Engineer: A serine in an Asp-Ser-Ile motif marks this site on a carrier domain-containing protein from Gammaproteobacteria.

The target is MTQLNAILVANKIKEIISERLDLDIPISGINETAGLASEVGVDSIGFIELKFQCEEEFKIQIDEEEFVPEHFFSVHTLSSFIIEKSGALQQ

The starting binder, a 93-residue minibinder, is SARLSRRERRELLERLRRLAEILREELAAEDIDDEEDLALQLSAVPLLVAYAQRVRIPIREIRDGYRAARSQGSSILEADLAVLEGAIADLER

Backbone model:
Amino acid sequence: MTQLNAILVANKIKEIISERLDLDIPISGINETAGLASEVGVDSIGFIELKFQCEEEFKIQIDEEEFVPEHFFSVHTLSSFIIEKSGALQQ
Amino acid sequence: SARLSRRERRELLERLRRLAEILREELAAEDIDDEEDLALQLSAVPLLVAYAQRVRIPIREIRDGYRAARSQGSSILEADLAVLEGAIADLER
């Protein structure tokens, strides 16, 4: 279940980036470990939209202190953070 | 800024001004790496969201300001600074 959840979360994040950030990049062009800013091209507006879309899709609230490079560097780091955040809310 | 308490307005202004100063210093420097750029971008985002919420404007107005700066050739950090400075000026009125 944990591995499947990670796959589903990562795929949803790629969908958000491809379809909702106005970047004109297909899902297949988004490497999971690529830097979102440096390689994928997400800008500050894109990160605002990405934060909002992730909060809505995964029913979490991303605190200001959590909006950091450790979490938002790549699809991989962001999905890991979302999974951990969702697990914490169940406790 | 019709709905902010005096304390809330002061706190938001102080945070916006601090980040704007950091951005000015980094833009004057010639040696910013990708991770530091990301950290500065992400620092701007929650402050601009808080500003929009406090003054009750839709986020699209922040986006429009950012897009205007970018279309004129501003770098990502220059556009962030321009939008932050606009928010500061609005709150100072």
């Amino acid at each position: 279940m944990t591995q499947l959840n990670a796959i589903l979360v990562a795929n949803k994040i790629k969908e958000i980036i491809s379809e909702r950030l106005d970047l004109d990049i297909p899902i297949s062009g988004i490497n999971e470990t690529a830097g979102l800013a440096s390689e994928v091209g997400v800008d500050s507006i894109g990160f605002i939209e990405l934060k909002f879309q992730c909060e809505e899709e995964f029913k979490i609230q991303i605190d200001e202190e959590e909006f950091v490079p450790e979490h938002f560097f790549s699809v991989h780091t962001l999905s890991s953070f979302i999974i951990e955040k969702s697990g914490a809310l169940q406790q | 800024s019709a709905r902010l308490s005096r304390r809330e307005r002061r706190e938001l202004l102080e945070r916006l001004r601090r980040l704007a100063e950091i951005l000015r210093e980094e833009l004057a420097a010639e040696d910013i790496d990708d991770e530091e750029d990301l950290a500065l971008q992400l620092s701007a985002v929650p402050l601009l969201v808080a500003y929009a919420q406090r003054v009750r404007i839709p986020i699209r107005e922040i986006r429009d300001g950012y897009r205007a700066a970018r279309s004129q050739g501003s770098s990502i950090l220059e556009a962030d600074l321009a939008v932050l400075e606009g928010a500061i000026a609005d709150l100072e009125r």

How do they meet?

Analyst: The binder's second helix lies against the target's Phe47, Ile48, Phe67 and Pro69, while its third and fourth reach the motif, Asp43 to Ile45. All structures and outcomes here are computed predictions, untested by experiment.

Engineer: Every change is to the binder, and each candidate is compared with the incumbent, the best design so far. Pro46, in helix 2, rests on target Glu64 and Phe67. Judge P46S: does predicted binding drop?

Analyst: No, it climbs sharply, making this the incumbent. Ser46 keeps the Phe67 contact. Replacing proline restores a backbone NH, which may let the helix settle better.

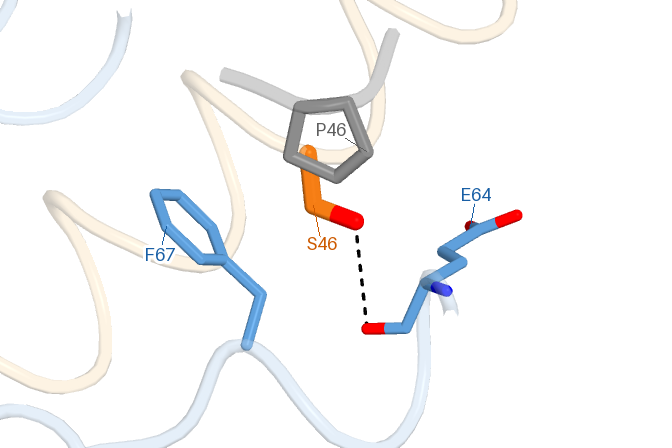
P46S beside target Glu64 and Phe67, with the old side chain gray, the new one orange and target residues blue. Dashes in these pictures mark polar contacts in a single prediction; some don't hold up in repeat predictions, and the text doesn't count them.

Engineer: Leu42 touches target Phe47 and Phe67 through Pro69, Val49 grazes target Phe52, and Ile76 meets target Asp43. Is modelled binding worse or better with L42V+V49A+I76Q?

Analyst: Much worse, and no reliable pose emerges. Shortening two nonpolar side chains may hollow out the interface, though the three changes cannot be separated.

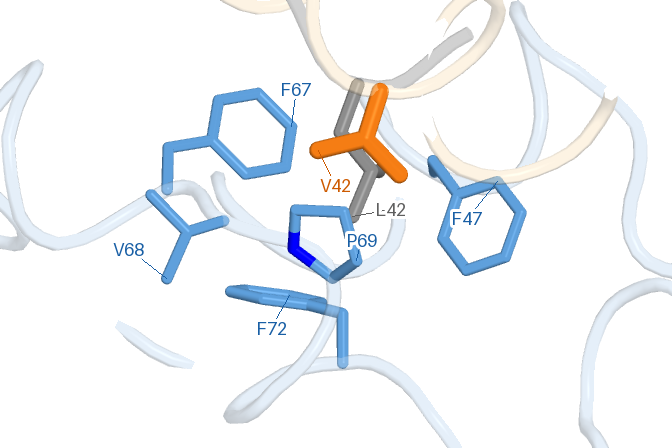
L42V among target Phe47, Phe67, Val68, Pro69 and Phe72.

Engineer: Asp37 has no steady partner, and Tyr66, in helix 3, lies on target Ser44 and Ile45. Does D37R+Y66L tighten or loosen the modelled complex?

Analyst: It tightens it greatly, and both changes carry forward. Leu66 keeps those partners and Arg37 finds none, but Leu42, Ile59 and Arg67 gain target Phe72, Phe52 and Ile45, respectively. The binder may seat better overall; neither change can claim the credit alone.

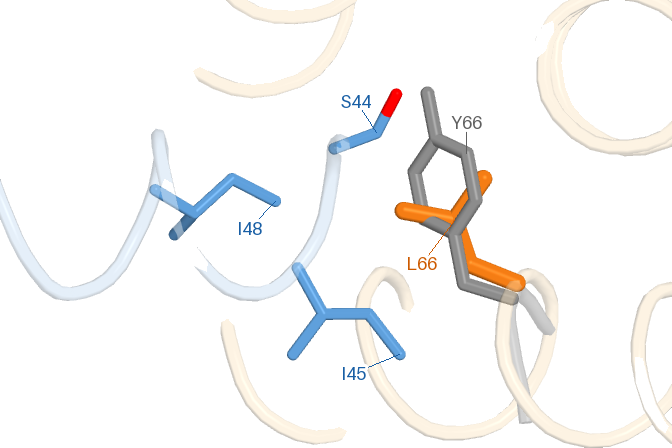
Y66L near target Ser44, Ile45 and Ile48.

Engineer: Val45 sits against target Ser44, Ile48 and Phe67, while Ile62 just reaches Ile48. Does V45T+I62L impair predicted binding?

Analyst: Yes, severely. Thr45 loses Ser44, and Leu62 has no lasting contact. Threonine is shaped like valine, but its hydroxyl may be costly to bury against nonpolar neighbours.

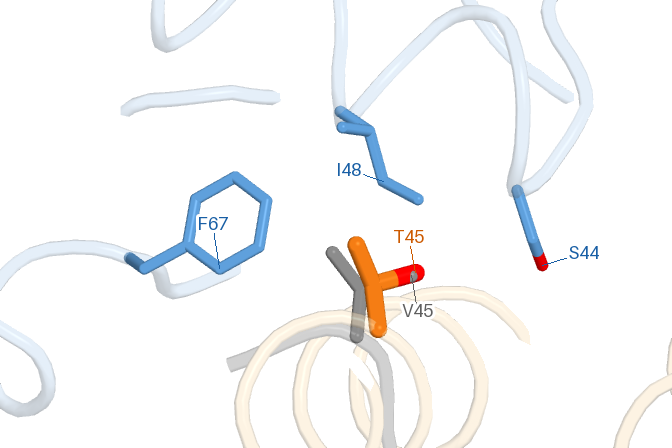
V45T beside target Ser44, Ile48 and Phe67.

Engineer: Arg15 forms a salt bridge with target Glu64. Gln41 hydrogen-bonds to target Ser44 and touches target Phe47. Judge R15K+Q41A: does computed binding drop?

Analyst: Yes, steeply. Lys15 keeps the charge but not the bridge, and Ala41 only brushes Ser44. Lost reach at either position could be responsible.

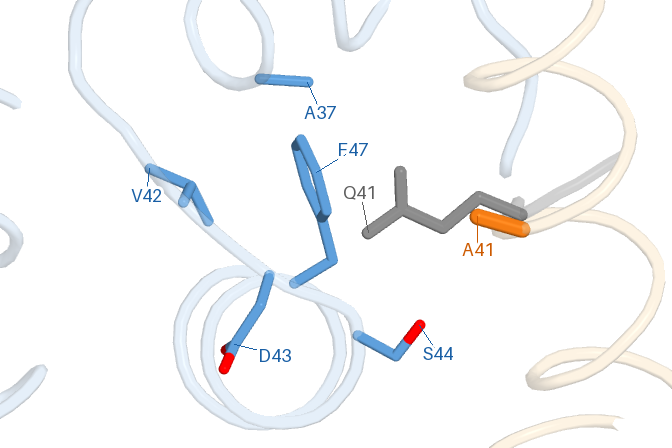
Q41A near target Asp43, Ser44 and Phe47.

Engineer: Val45 adjoins target Ser44, Ile48 and Phe67, and Ile59 rests on target Phe52. Is predicted binding worse or better with V45Y+I59L?

Analyst: Far worse, with no trustworthy pose. Tyrosine probably overfills the valine's space, although Leu59 may contribute.

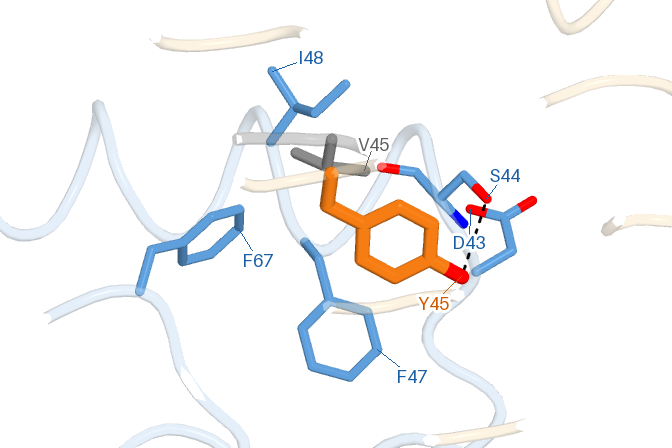
V45Y amid target Ser44, Phe47, Ile48 and Phe67.

Engineer: Leu42 now reaches target Phe47, Phe67 through Pro69, and Phe72, with Val45 alongside on Phe67. Does L42I+V45T tighten or loosen the computed complex?

Analyst: It loosens it considerably. Thr45 retains valine's partners, but Ile42 loses Phe72, and Gln41 gives up its hydrogen bond. Branching next to the backbone may fit poorly at 42, or the hydroxyl at 45 may be the problem.

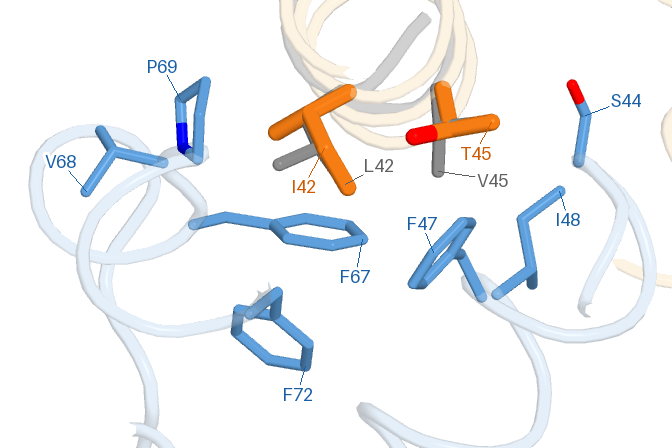
L42I+V45T against target Phe47, Ile48, Phe67, Pro69 and Phe72.

Engineer: Leu38 contacts target Phe47, Pro69 and Phe73. In the incumbent, Ser46 touches target Phe67 and hydrogen-bonds to the backbone of target Glu64. Does L38W+S46V impair modelled binding?

Analyst: Yes, badly. Trp38 trades Phe73 for target Ala37 and Phe72, while Val46 has no hydroxyl for that bond. Ala39 also leaves Pro69, suggesting that the added bulk displaces the helix.

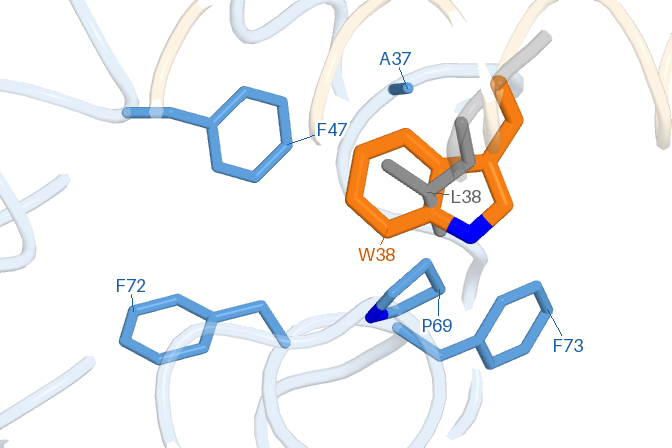
L38W near target Ala37, Phe47, Pro69, Phe72 and Phe73.

Engineer: Glu35, early in helix 2, has no regular target contact. Judge E35V: does predicted binding drop?

Analyst: Yes, a long way. Val35 reaches target Pro69 and Phe73, but Gln41 loses its hydrogen bond and Ser46 leaves target Phe67. A gain at the edge may be unsettling the centre.

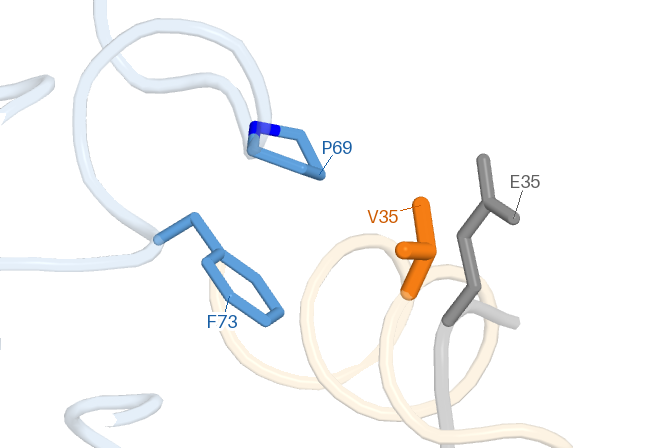
E35V beside target Pro69 and Phe73.

Engineer: Leu38 meets target Phe47, Pro69 and Phe73, and Asp80, in helix 4, hydrogen-bonds to target Ser44. Is computed binding worse or better with L38A+D80E?

Analyst: Much worse. Glu80 preserves the bond, whereas Ala38 touches only target Ala37 and Ser38. Uncovering the aromatic patch is the likelier cause, though it is not isolated.

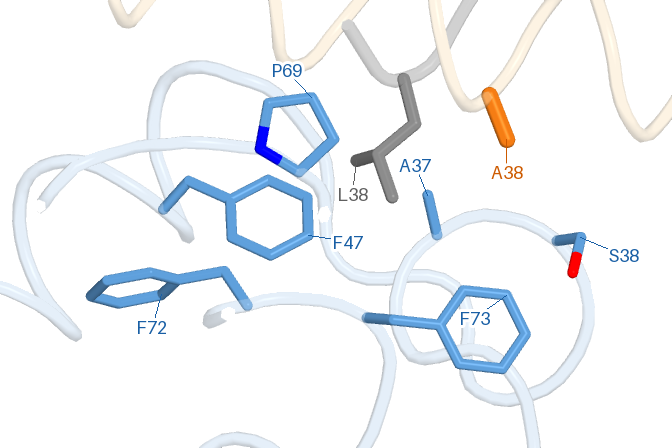
L38A with target Ala37, Ser38, Phe47, Pro69 and Phe73.

Engineer: Ala50 and Gln53 skim target Glu64 and Phe52, respectively. Does A50L+Q53L tighten or loosen the modelled complex?

Analyst: It loosens it. Neither leucine finds a steady partner, and Ser46 and Ile59 lose target Phe67 and Phe52. The extra nonpolar surface apparently has nothing to cover.

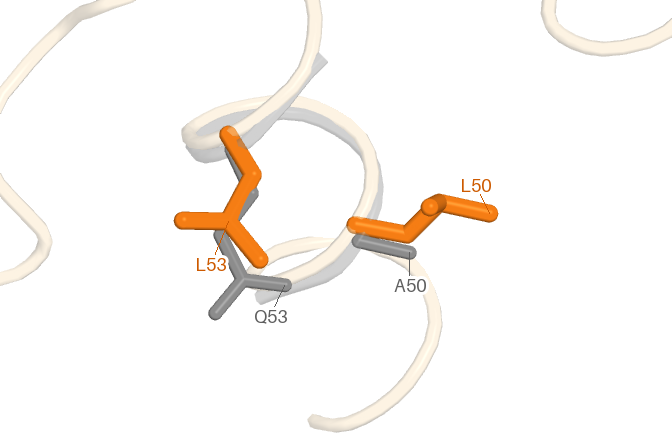
A50L+Q53L, with the old binder laid onto the new pose and no target residue close enough to draw.

Engineer: Leu38 and Leu42 share target Phe47 and Pro69, while Leu47 hardly reaches target Glu64. Does L38F+L42Y+L47A impair predicted binding?

Analyst: Yes, heavily, leaving no dependable pose. Two rings may crowd the space that the leucines fill, and Ala47 could also disturb the binder's own packing.

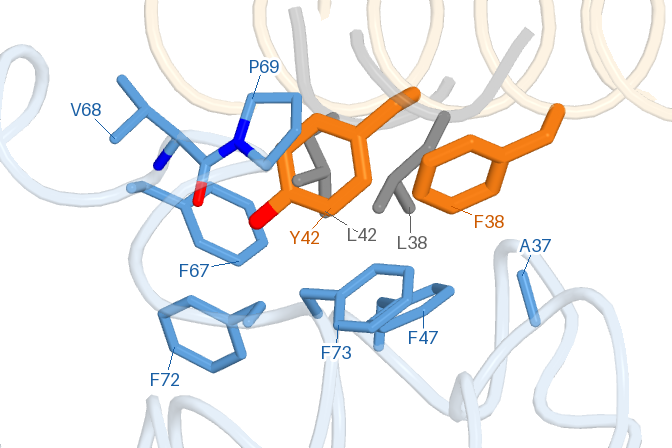
L38F+L42Y among target Phe47, Phe67, Pro69, Phe72 and Phe73.

Engineer: Leu66 covers target Ser44 and Ile45. Judge L66R: does modelled binding drop?

Analyst: Yes, sharply. Arg66 forms a salt bridge with target Asp43 but abandons both earlier partners. The charge pair seems a poor exchange for nonpolar cover over the motif.

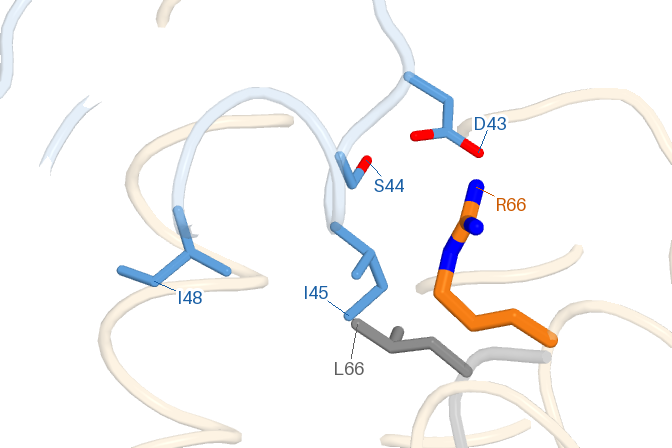
L66R near target Asp43, Ser44 and Ile45.

Engineer: Val45 and Val49 both touch target Ile48, with Val45 also on target Phe67 and Val49 on target Phe52. Is predicted binding worse or better with V45R+V49W?

Analyst: Far worse, and the binder adopts a different pose. Both new residues land on target Pro69, with Trp49 also reaching target Glu70 and Phe73. They are probably too large for the original fit.

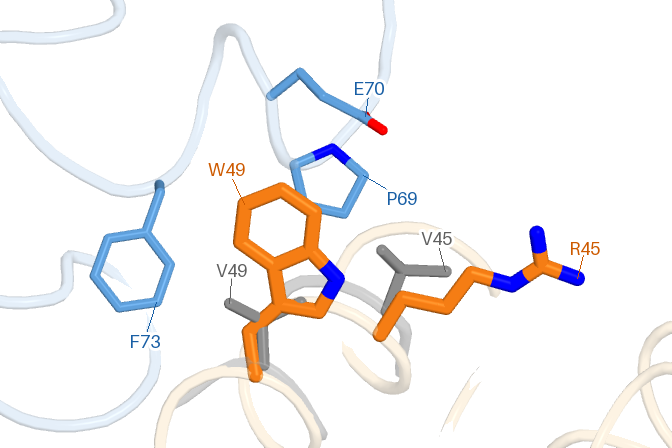
V45R+V49W by target Pro69, Glu70 and Phe73, with the old binder laid onto the new pose.

Engineer: Back to Leu66, over target Ser44 and Ile45. Does L66V tighten or loosen the computed complex?

Analyst: It loosens it substantially. Val66 holds Ile45 but misses Ser44, and Gln41 loses its bond to that serine. Nonpolar character alone seems insufficient without the length.

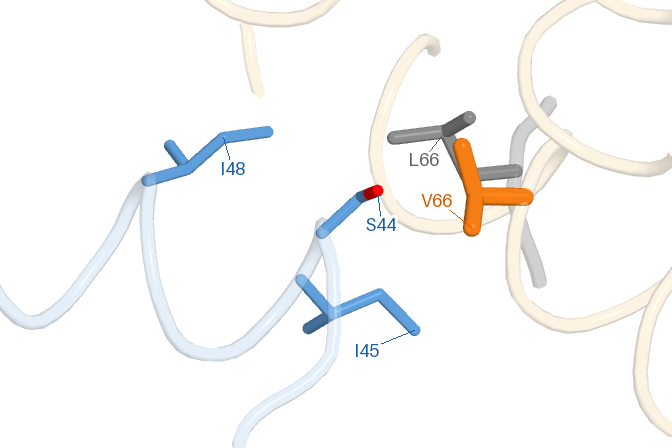
L66V beside target Ser44, Ile45 and Ile48.

Engineer: Leu38 lies against target Phe47, Pro69 and Phe73. Does L38R impair predicted binding?

Analyst: Yes, greatly. Arg38 leaves that patch and touches only target Ala37. This single change suggests that the patch needs a nonpolar partner.

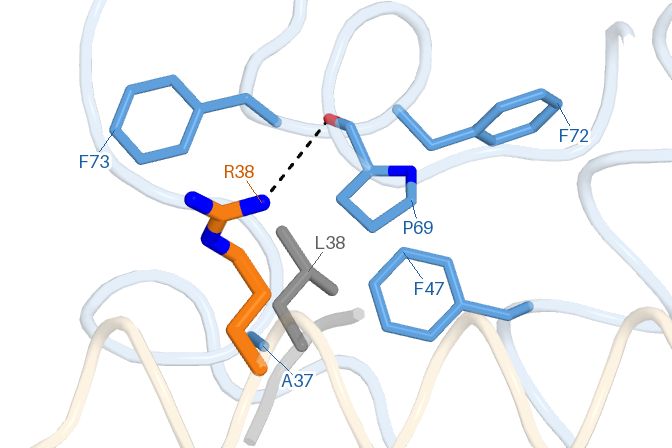
L38R near target Ala37, Phe47, Pro69 and Phe73.

Engineer: Ile59 leans on target Phe52, while Val83 and Gly86, in helix 4, have no steady target partners. Judge I59F+V83N+G86A: does computed binding drop?

Analyst: Yes, steeply. Phe59 moves to target Ile45 and Ile48, and Gln41 loses its hydrogen bond. Asn83 and Ala86 remain off the interface, so the contacts cannot reveal their share.

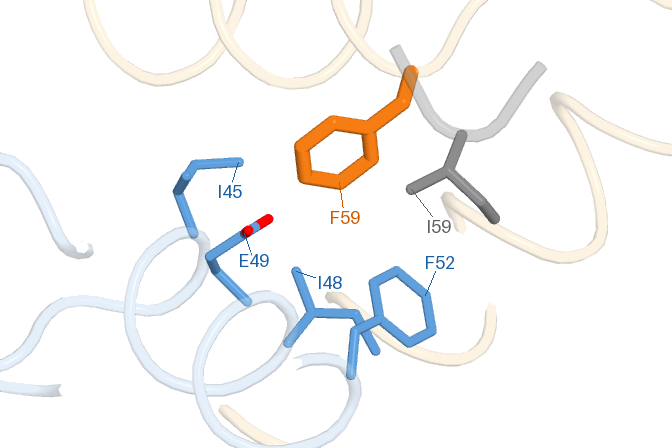
I59F among target Ile45, Ile48, Glu49 and Phe52.

Engineer: Glu35 has no steady partner, Gln41 bonds to target Ser44 and touches target Phe47, and Leu66 covers target Ser44 and Ile45. Is modelled binding worse or better with E35V+Q41M+L66F?

Analyst: Better, and this becomes the incumbent. Val35 meets target Pro69. Met41 spans target Ala37, Asp43, Ser44 and Phe47, and Phe66 adds Asp43, although Leu42 loses target Phe72. Broader cover of the motif may replace the hydrogen bond. E35V alone fares poorly, so the gain probably involves one or both other changes.

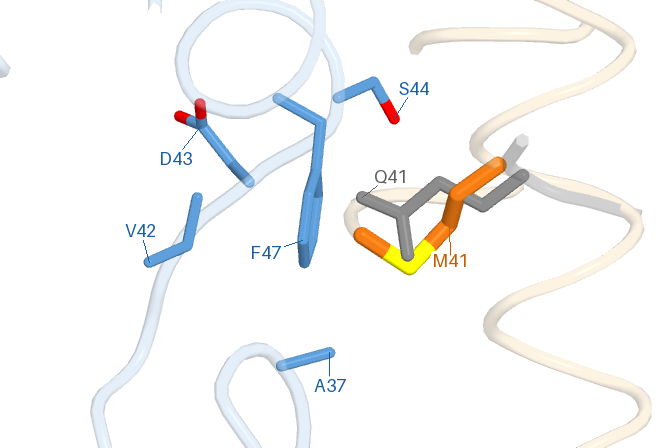
Q41M beside target Ala37, Asp43, Ser44 and Phe47.

Engineer: Val35 touches target Pro69, while Arg7 and Gln53 lack steady contacts. Does R7A+V35R+Q53R tighten or loosen the predicted complex?

Analyst: Neither; it is about the same, so the incumbent stays. Arg35 still touches Pro69, Arg53 grazes target Phe52, and Ala7 has no partner. These peripheral positions appear tolerant of this combination.

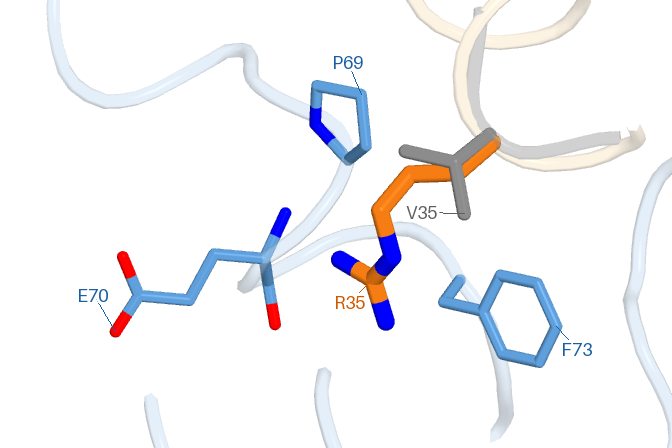
V35R near target Pro69, Glu70 and Phe73.

Engineer: Which design comes out best overall?

Analyst: The one carrying E35V+D37R+Q41M+P46S+Y66F. It is predicted to bind far better than the start, with a confidently modelled interface.

Its sequence is SARLSRRERRELLERLRRLAEILREELAAEDIDDVERLALMLSAVSLLVAYAQRVRIPIREIRDGFRAARSQGSSILEADLAVLEGAIADLER

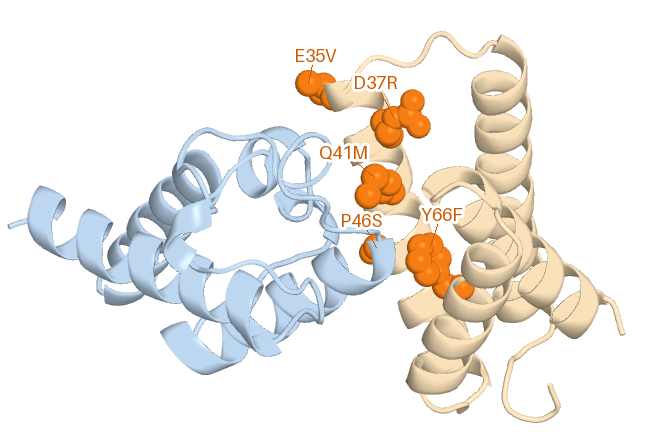
The final complex, with the target pale blue, the binder pale orange and side chains that differ from the start as orange spheres.

Engineer: What does this target want from a binder?

Analyst: The predictions favor a closely fitted nonpolar face on helix 2: Leu38 and Leu42 over target Phe47 and Pro69, small valines at 45 and 49 against target Ile48, and serine rather than proline at 46 beside target Phe67. Over the target's serine motif, they favor nonpolar side chains with reach, such as Met41 together with Phe66.

Around that core, the best design keeps Ile59 on target Phe52, salt bridges from Arg15 and Arg63 to target Glu64 and Glu49, and a hydrogen bond from Asp80 to target Ser44.

The predictions argue against arginine at 38 or 66, and against shortening 66 to valine. Less certainly, since those changes come in groups, they discourage resizing 38, 42, 45 or 49, or making 45 polar. An added edge contact or salt bridge is not expected to help if it costs packing at the centre.